Substitutions in a minibinder against CO dehydrogenase/acetyl-CoA synthase subunit epsilon

The target was the CO dehydrogenase/acetyl-CoA synthase complex subunit epsilon from unclassified Candidatus Bathyarchaeota.

Target sequence: MGLRHPGCPRLAVEPWQRAEVPGTVKATPIKRPEVVAALLKKAKRPIMIIGHEAMEMEFGEGTTFLDLLVELAKKAGLPVVATAHVGKTLMEKGLEPAAIMSALDIGQRLVDPSWEGLDSKGQYDLVLVAGLPYYMEWVLLASLKDFAPHLKVISLDPYYQPHATYSFPNTRPEEHMKNLKAVIASLGGR

Starting binder sequence: DDDDDDDDEERRERRYEIFMKLAREAPKYFRREIKKARGKEDFEKIRNLFFYIMNKFIYIHENL

This is the structural model for those sequences.
């Protein structure tokens, strides 16, 4: 048994020794949004990845999914990796991305234990993902699960992603807006 | 008639189905390869190959 990164939920087993471990521990459904805030408060180096579909999900009342993600990232002080052209829109909303790169580019960095992070201060321990196409997010999450089992990964999308650590169940837009507002409000109690 | 719109939607749906099938199957294949790994070097080769193949597939998808 060797040392494990913080937050690993299993006994210390190196990834290449996982032949006897089932490969399909599925994400815990997030029933209470404040769990996301609690995970953020415990994390030492959280990071958020935002894809272009966040610009396309409207909750009504002029609010998009991206609006709430920006508010969450600002309030939690999260570095944001923007994929595709979402970086320009983030800057227009007052959030400068820490990096712009594809989902698999950031995924490959996240699974490399020697990577020193976007700020040269070390590897991340909590990853929030939102707004990627469903199959792209699936591939990213599966890669993190299989190649970096020490990471905790939250999908913030309103669609269940089984390869995350935590994921919301399939949720209607208006209910998901309430979920995200509840996460943001829970951070205000810090 | 909405034949062009129907063709575009069918093409989009088939592309989604292809990528979703790849997204479900590729990790299963690579998980089996991880099981065969005989140490850190084998694991890193499998990891690097996974990302290489997946990046190639995304490139092809974006240029279809």
């Amino acid at each position: 048994m060797g040392l494990r990164h913080p937050g690993c939920p299993r006994l210390a087993v190196e990834p290449w020794q996982r032949a006897e471990v089932p490969g399909t521990v599925k994400a815990t459904p997030i029933k209470r949004p404040e769990v996301v805030a609690a995970l953020l408060k415990k994390a030492k180096r959280p990071i958020m990845i935002i894809g272009h579909e966040a610009m396309e999900m409207e909750f009504g009342e002029g609010t998009t999914f991206l609006d709430l993600l920006v508010e969450l990232a600002k309030k939690a002080g999260l570095p944001v990796v923007a994929t595709a052209h979402v970086g320009k829109t983030l800057m227009e909303k007052g959030l400068e991305p820490a990096a712009i790169m594809s989902a698999l580019d950031i995924g490959q960095r996240l699974v490399d234990p020697s990577w020193e992070g976007l700020d040269s201060k070390g590897q991340y321990d909590l990853v929030l993902v939102a707004g990627l196409p469903y199959y792209m997010e699936w591939v990213l999450l599966a890669s993190l699960k299989d190649f970096a089992p020490h990471l905790k990964v939250i999908s913030l999308d309103p669609y269940y992603q089984p390869h995350a650590t935590y994921s919301f169940p399939n949720t209607r837009p208006e209910e998901h807006m309430k979920n995200l507002k509840a996460v943001i409000a829970s951070l205000g109690g810090r | 008639d909405d034949d062009d719109d129907d063709d575009d939607e069918e093409r989009r749906e088939r592309r989604y189905e292809i990528f979703m099938k790849l997204a479900r199957e590729a990790p299963k294949y690579f998980r089996r390869e991880i099981k065969k790994a005989r140490g850190k070097e084998d694991f890193e080769k499998i990891r690097n190959l996974f990302f290489y193949i997946m990046n190639k597939f995304i490139y092809i998808h974006e240029n279809l």

All complexes were modeled, so the structures and binding outcomes are predictions rather than measurements.

The first step combined R31E, K35A and F51W. Binder Arg31 had touched target Gly23 and formed a salt bridge with Asp146, while Lys35 had no stable contact. Binder Phe51 lay against target Leu104, Gly107, Gln108, Val111 and Ser143. The variant was a far poorer predicted binder, with no reliable docking arrangement. Charge repulsion from Asp146 or crowding by the larger indole could have been responsible.

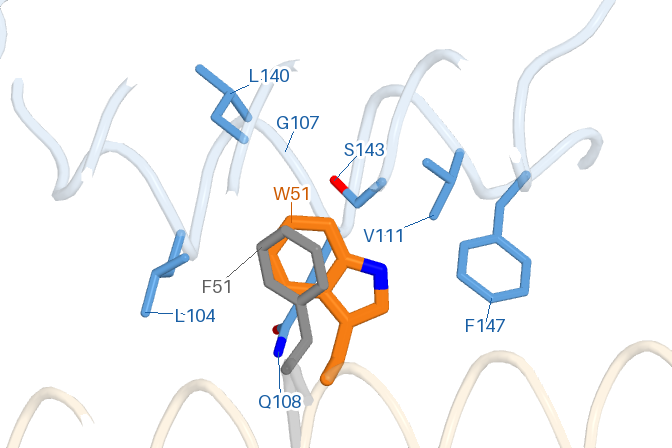
F51W beside target Leu104, Gln108, Val111 and Ser143, with the old side chain gray, the new one orange and target residues blue. These views use one predicted model apiece and draw its polar contacts as dashes; the text follows the consensus of the predictions, so the two can differ.

R31M, G39S and F51V were then applied to the starting design, altering the same two contact positions and binder Gly39, which grazed target Trp16. The set was predicted to be severely damaging, and the model could not place the binder with confidence. Methionine cannot form a salt bridge, and valine probably underfilled the phenylalanine site, but these effects were not separated.

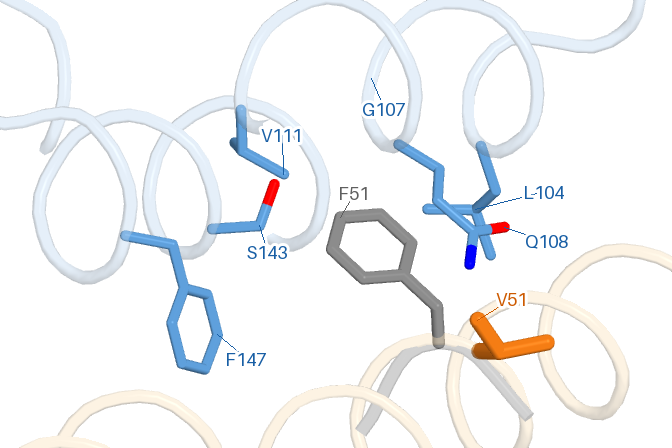
F51V among target Leu104, Gly107, Gln108, Val111, Ser143 and Phe147.

F19L and A23L changed the binder's first helix, where Phe19 rested on target Tyr135. Binder Ala23 touched Tyr135 and Trp138 and made a backbone hydrogen bond to the latter. The pair was predicted to destabilize the complex greatly. No dependable pose emerged, perhaps because an aromatic contact was removed or because leucine was too bulky at position 23.

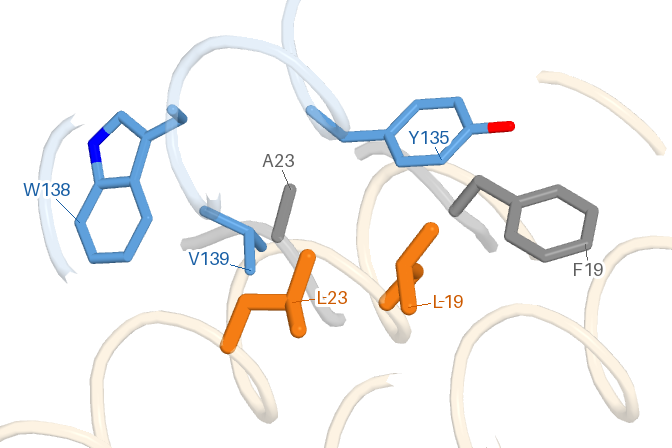
A23L and F19L near target Tyr135, Trp138 and Val139.

R31Q alone replaced the binder arginine that paired with target Asp146. The result was a poorer predicted binder. Gln31 still touched Asp146 and hydrogen-bonded to it, but binder Lys40 lost target Trp16, and binder Phe43 lost Pro15 and Trp16. A neutral hydrogen bond apparently did not make up for the charge pair in this pose.

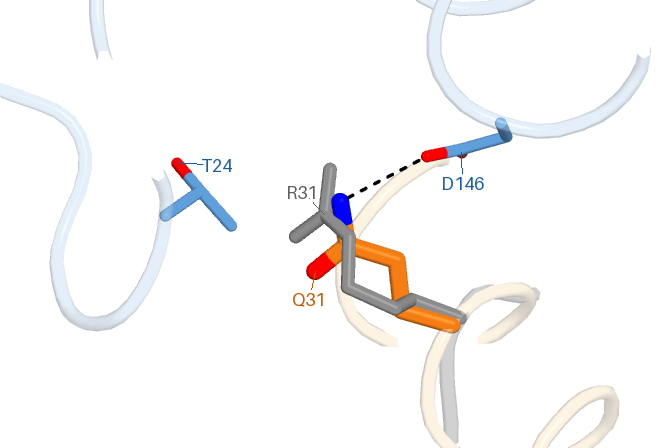
R31Q with target Thr24 and Asp146.

P27A replaced a proline within the binder's first helix that lay against target Ala142. It was predicted to stabilize the complex, and the variant became the parent. The binder shifted, bringing Ala27 against target Trp138. Binder Phe19 gained target Val139, Phe50 gained Ala142, and Glu62 formed a hydrogen bond with Tyr135. In exchange, binder Ala23 lost its Tyr135 contact and its hydrogen bond to Trp138, and Lys40 left Trp16. Proline interrupts helical hydrogen bonding, so alanine may have allowed a more regular helix that seated better.

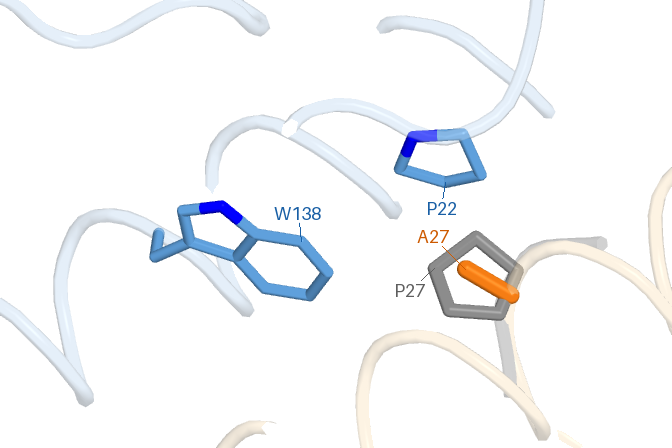
P27A near target Pro22 and Trp138.

The next step paired E9R with R24Q. Binder Glu9 only brushed target Arg4, whereas binder Arg24 lay against target Trp138 and formed a salt bridge with Glu20. The pair was predicted to be tolerated without benefit, and the parent was kept. Arg9 made no lasting contact, Gln24 touched target Trp16 and Trp138, and binder Arg31 gained target Pro22. The added packing may have offset the lost salt bridge.

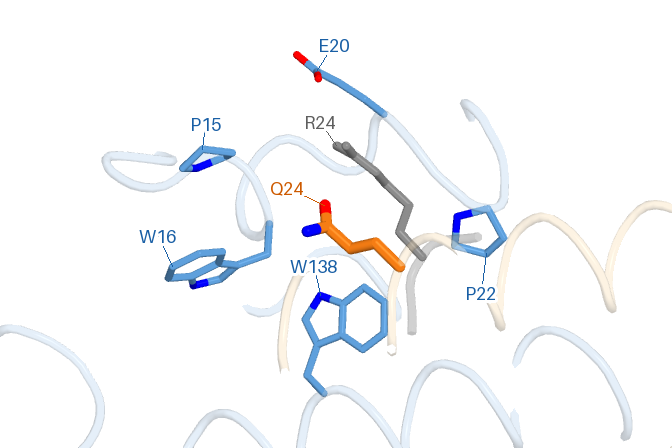
R24Q with target Pro15, Trp16, Glu20, Pro22 and Trp138.

D5F altered an aspartate near the binder's N terminus that had no persistent target contact. Predicted binding was essentially unchanged, and the substitution was not retained. Phe5 also found no steady partner, suggesting that the position lay outside the interface.

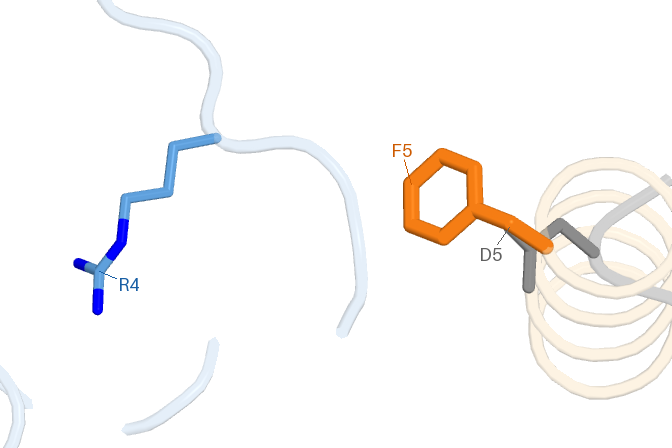
D5F and target Arg4.

R47E reversed a charge in the binder's second helix. Arg47 had packed against target Val111 and Phe147 and hydrogen-bonded to the Val111 backbone. This single substitution was predicted to be highly damaging and left no trustworthy pose. Glutamate is shorter and cannot donate a hydrogen bond to a backbone carbonyl, and it may also have been repelled by nearby target Asp112.

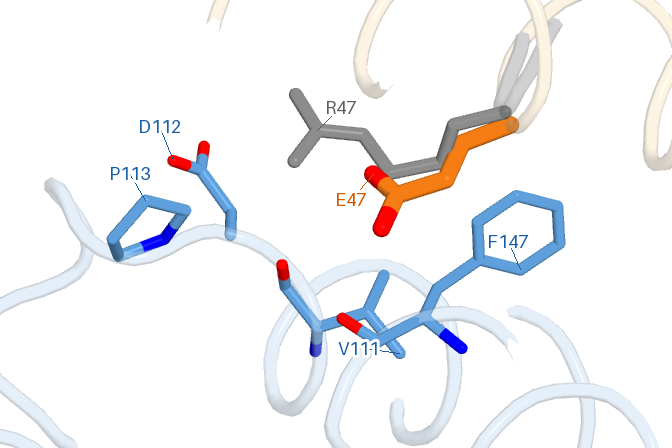
R47E beside target Val111, Asp112, Pro113 and Phe147.

F19V shortened the binder side chain that now spanned target Tyr135 and Val139. It yielded a much poorer predicted binder. Val19 kept only Tyr135, and binder Phe50 lost target Ala142, although binder Arg12 and Ile58 gained target Pro6 and Tyr135, respectively. The reach of the phenyl ring was probably needed to cover this hydrophobic surface.

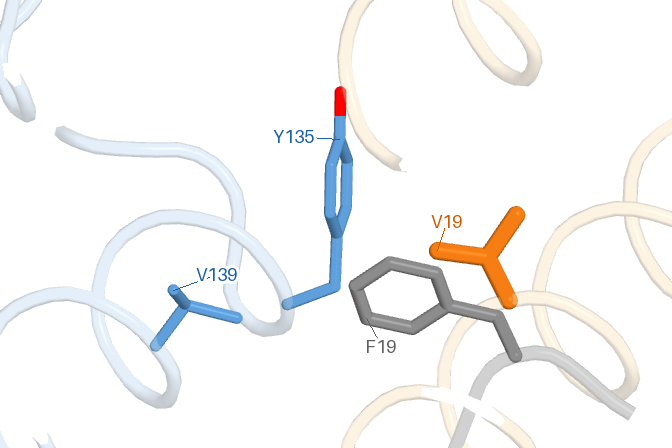
F19V with target Tyr135 and Val139.

Y16F and F50Y removed a hydroxyl from one binder ring and added one to another. Tyr16 had touched target Trp16 and Tyr135, and Phe50 had touched target Ala142, Ser143 and Phe147. Together they were predicted to be advantageous, and both entered the parent. Phe16 added target Tyr134 to its contacts. Tyr50 traded Ala142 for Val139 and hydrogen-bonded to that residue's backbone. Either the wider aromatic packing or the new polar anchor could have supplied the gain.

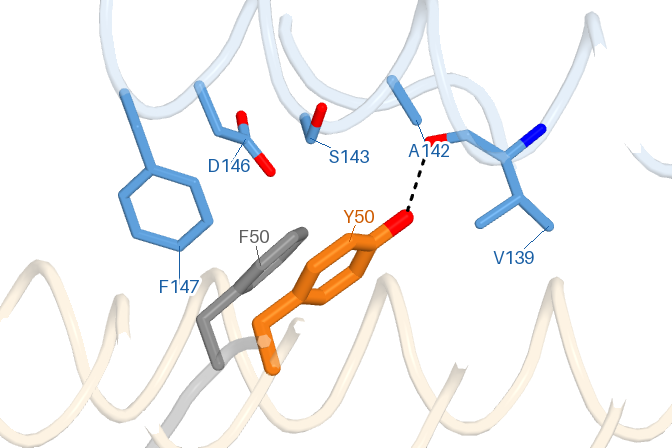
F50Y among target Val139, Ala142, Ser143, Asp146 and Phe147.

F43L and Y50N followed, replacing binder Phe43, which touched target Phe147, and the tyrosine just anchored to target Val139. The combination was predicted to be neutral and was not adopted. Leu43 retained Phe147, while Asn50 touched Phe147 and hydrogen-bonded to target Ser143. A ring thus seemed dispensable at both positions, possibly because packing persisted and one hydrogen bond replaced another.

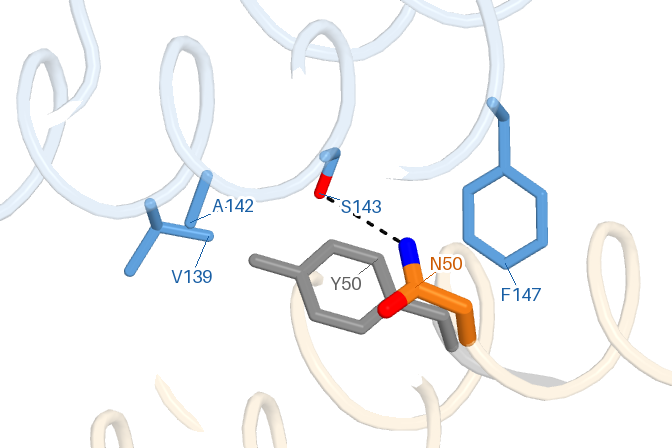
Y50N with target Val139, Ala142, Ser143 and Phe147.

K28Y and I58W introduced two aromatic residues. Binder Lys28 had no consistent contact, and binder Ile58 sat against target Leu104 and Met136. The pair was predicted to destabilize the complex substantially. Tyr28 reached target Val21 and Pro22 and hydrogen-bonded to the Val21 backbone, while Trp58 kept Met136 but exchanged Leu104 for Tyr135. A poor fit of the bulky indole was a plausible cause, though it was not tested alone.

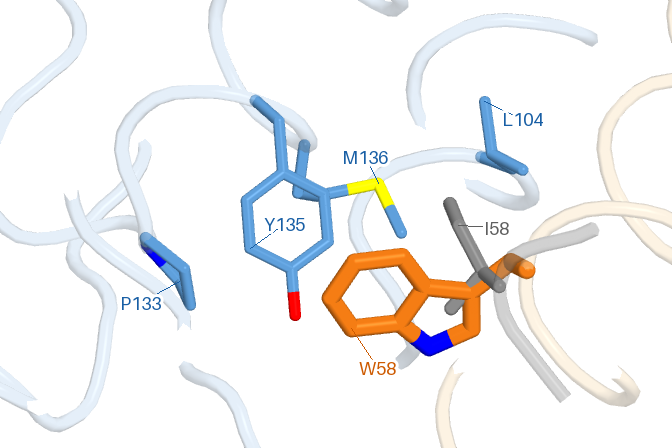
I58W near target Leu104, Pro133, Tyr135 and Met136.

M20L, R24H and M54I were made together. Binder Met20 contacted target Tyr135 and Trp138, Arg24 lightly touched target Trp16, Glu20 and Trp138 in this parent, and Met54 lay on target Val139. Large damage to binding was predicted. His24 touched Val21 and Trp138, and Ile54 kept Val139, but Leu20 lost Tyr135. Binder Tyr50 left Val139 to hydrogen-bond with target Ser143, and binder Phe51 lost target Leu104. The branched replacements may have fitted less well than flexible methionines.

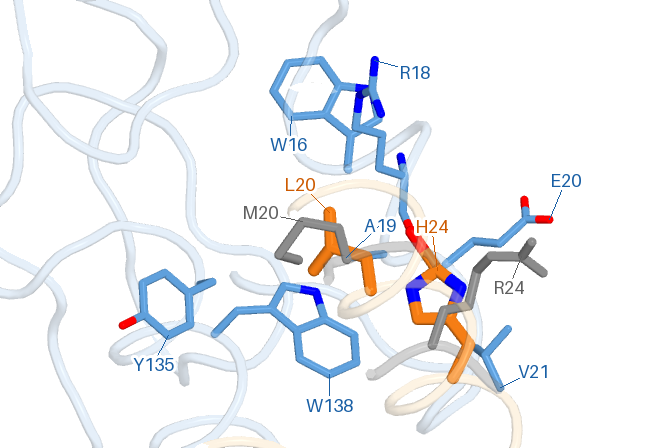
R24H and M20L with target Trp16, Glu20, Val21, Tyr135 and Trp138.

The following step combined R31K and N55P. Binder Arg31 by now contacted only target Gly23, and binder Asn55 touched target Leu104. The variant was a markedly poorer predicted binder. Lys31 had no steady partner, and although Pro55 kept Leu104, the pose shifted. Binder Ile58 moved from Leu104 to target Tyr135, while Met20 lost its packing and Glu62 its hydrogen bond with that tyrosine. Proline probably distorted the second helix, although the lysine may have contributed.

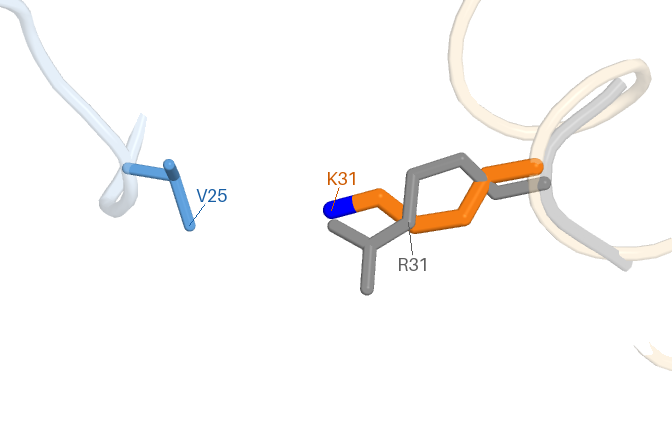
R31K and target Val25.

I34L and H61Y changed binder Ile34, which touched target Asp146 and Phe147, and binder His61, which lay on target Tyr135. Both together were predicted to be tolerated, with no clear gain, so the parent stood. Each new residue kept the same partners, suggesting that these sites accepted side chains of similar character.

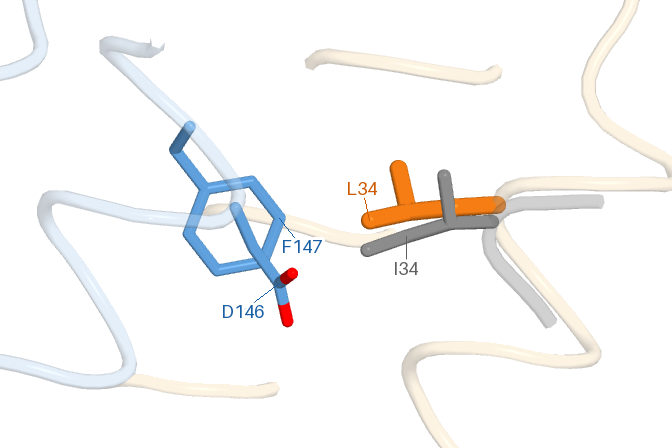
I34L beside target Asp146 and Phe147.

F16W enlarged the binder ring that met target Trp16, Tyr134 and Tyr135, while Y50S shortened the side chain that met target Val139, Ser143 and Phe147. The pair was predicted to destabilize the complex severely, and no credible binding mode was found. Since asparagine had been accepted at position 50, loss of that ring alone was an unlikely explanation. Tryptophan may have crowded its site, or serine may have been too short to do what asparagine did.

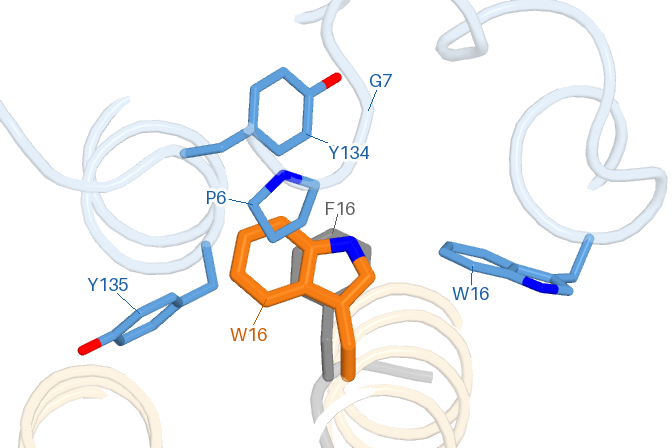
F16W near target Pro6, Gly7, Trp16, Tyr134 and Tyr135.

D1S, N48D and N55R came next. Binder Asp1 had no regular contact, Asn48 skimmed target Gln108, and Asn55 touched target Leu104. This variant was a better predicted binder and became the parent. Ser1 and Asp48 engaged the target no more than their predecessors. Arg55 kept its packing on Leu104, hydrogen-bonded to the Leu104 backbone and to Gln108, and formed a salt bridge with target Asp105. These contacts made the long, cationic side chain the likeliest source of the gain, although it was not isolated.

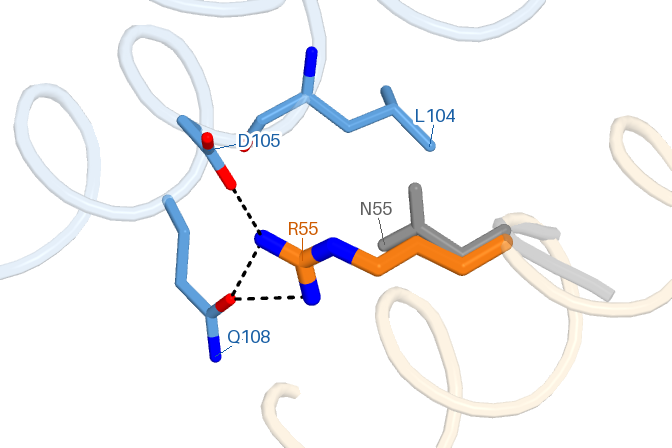
N55R with target Leu104, Asp105 and Gln108.

F19L was then paired with A23Q. Binder Phe19 lay against target Tyr135 and Val139, and binder Ala23 against target Trp138. The pair was predicted to be damaging and was discarded. Gln23 touched Trp138 and Val139 and hydrogen-bonded to the Tyr135 backbone, but Leu19 held no steady contact. Binder Tyr50 gained a hydrogen bond to the target Ser143 backbone, whereas Arg47 and Arg55 lost theirs to the Val111 and Leu104 backbones. As with valine, a smaller residue at position 19 probably covered the target less well, and glutamine may have displaced the binder.

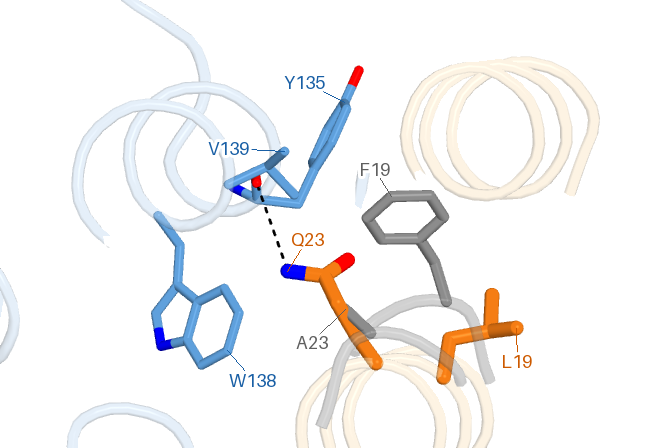
A23Q and F19L near target Tyr135, Trp138 and Val139.

The best design carried D1S, Y16F, P27A, N48D, F50Y and N55R. It was a far better predicted binder than the starting design, with a confidently modeled interface.

Final binder sequence: SDDDDDDDEERRERRFEIFMKLAREAAKYFRREIKKARGKEDFEKIRDLYFYIMRKFIYIHENL

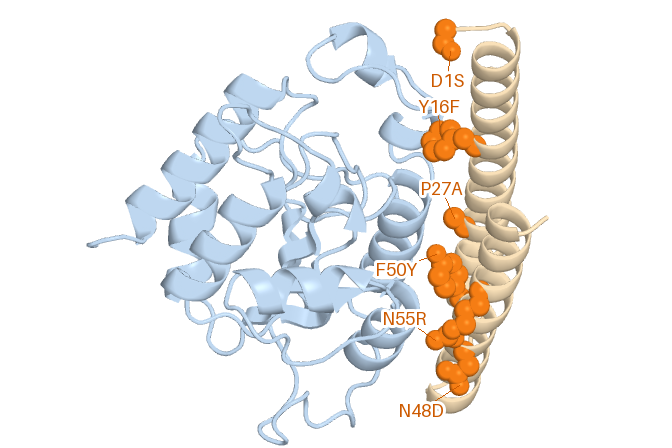
The final complex, with the target pale blue, the binder pale orange and side chains that differ from the start as orange spheres.

Overall, the predictions favored two binder helices laid across a largely hydrophobic target surface. On the first helix, Phe16, Phe19, Met20, Ala23 and Ala27 covered target Trp16, Tyr134, Tyr135, Trp138 and Val139. The clearest preferences there were phenylalanine at position 19 and alanine over proline at 27. On the second helix, binder Phe51, Met54 and Ile58 supplied packing around target Leu104, Val111, Met136 and Val139, while His61 and Glu62 met Tyr135. Target Phe147 accepted aliphatic residues at binder positions 34 and 43.

The predictions also favored hydrogen-bond donors long enough to reach the target: binder Arg47 to the Val111 backbone, Arg55 to Leu104, Asp105 and Gln108, and Tyr50 to the Val139 backbone or Asn50 to Ser143. Single substitutions argued against glutamate at binder position 47, valine at 19 and, in the starting pose, glutamine in place of Arg31. Evidence from combined substitutions, which was less certain, argued against enlarging position 23, resizing Phe51, placing tryptophan at 16 or 58, shortening position 50 to serine, replacing the methionines with branched residues, and introducing proline at 55.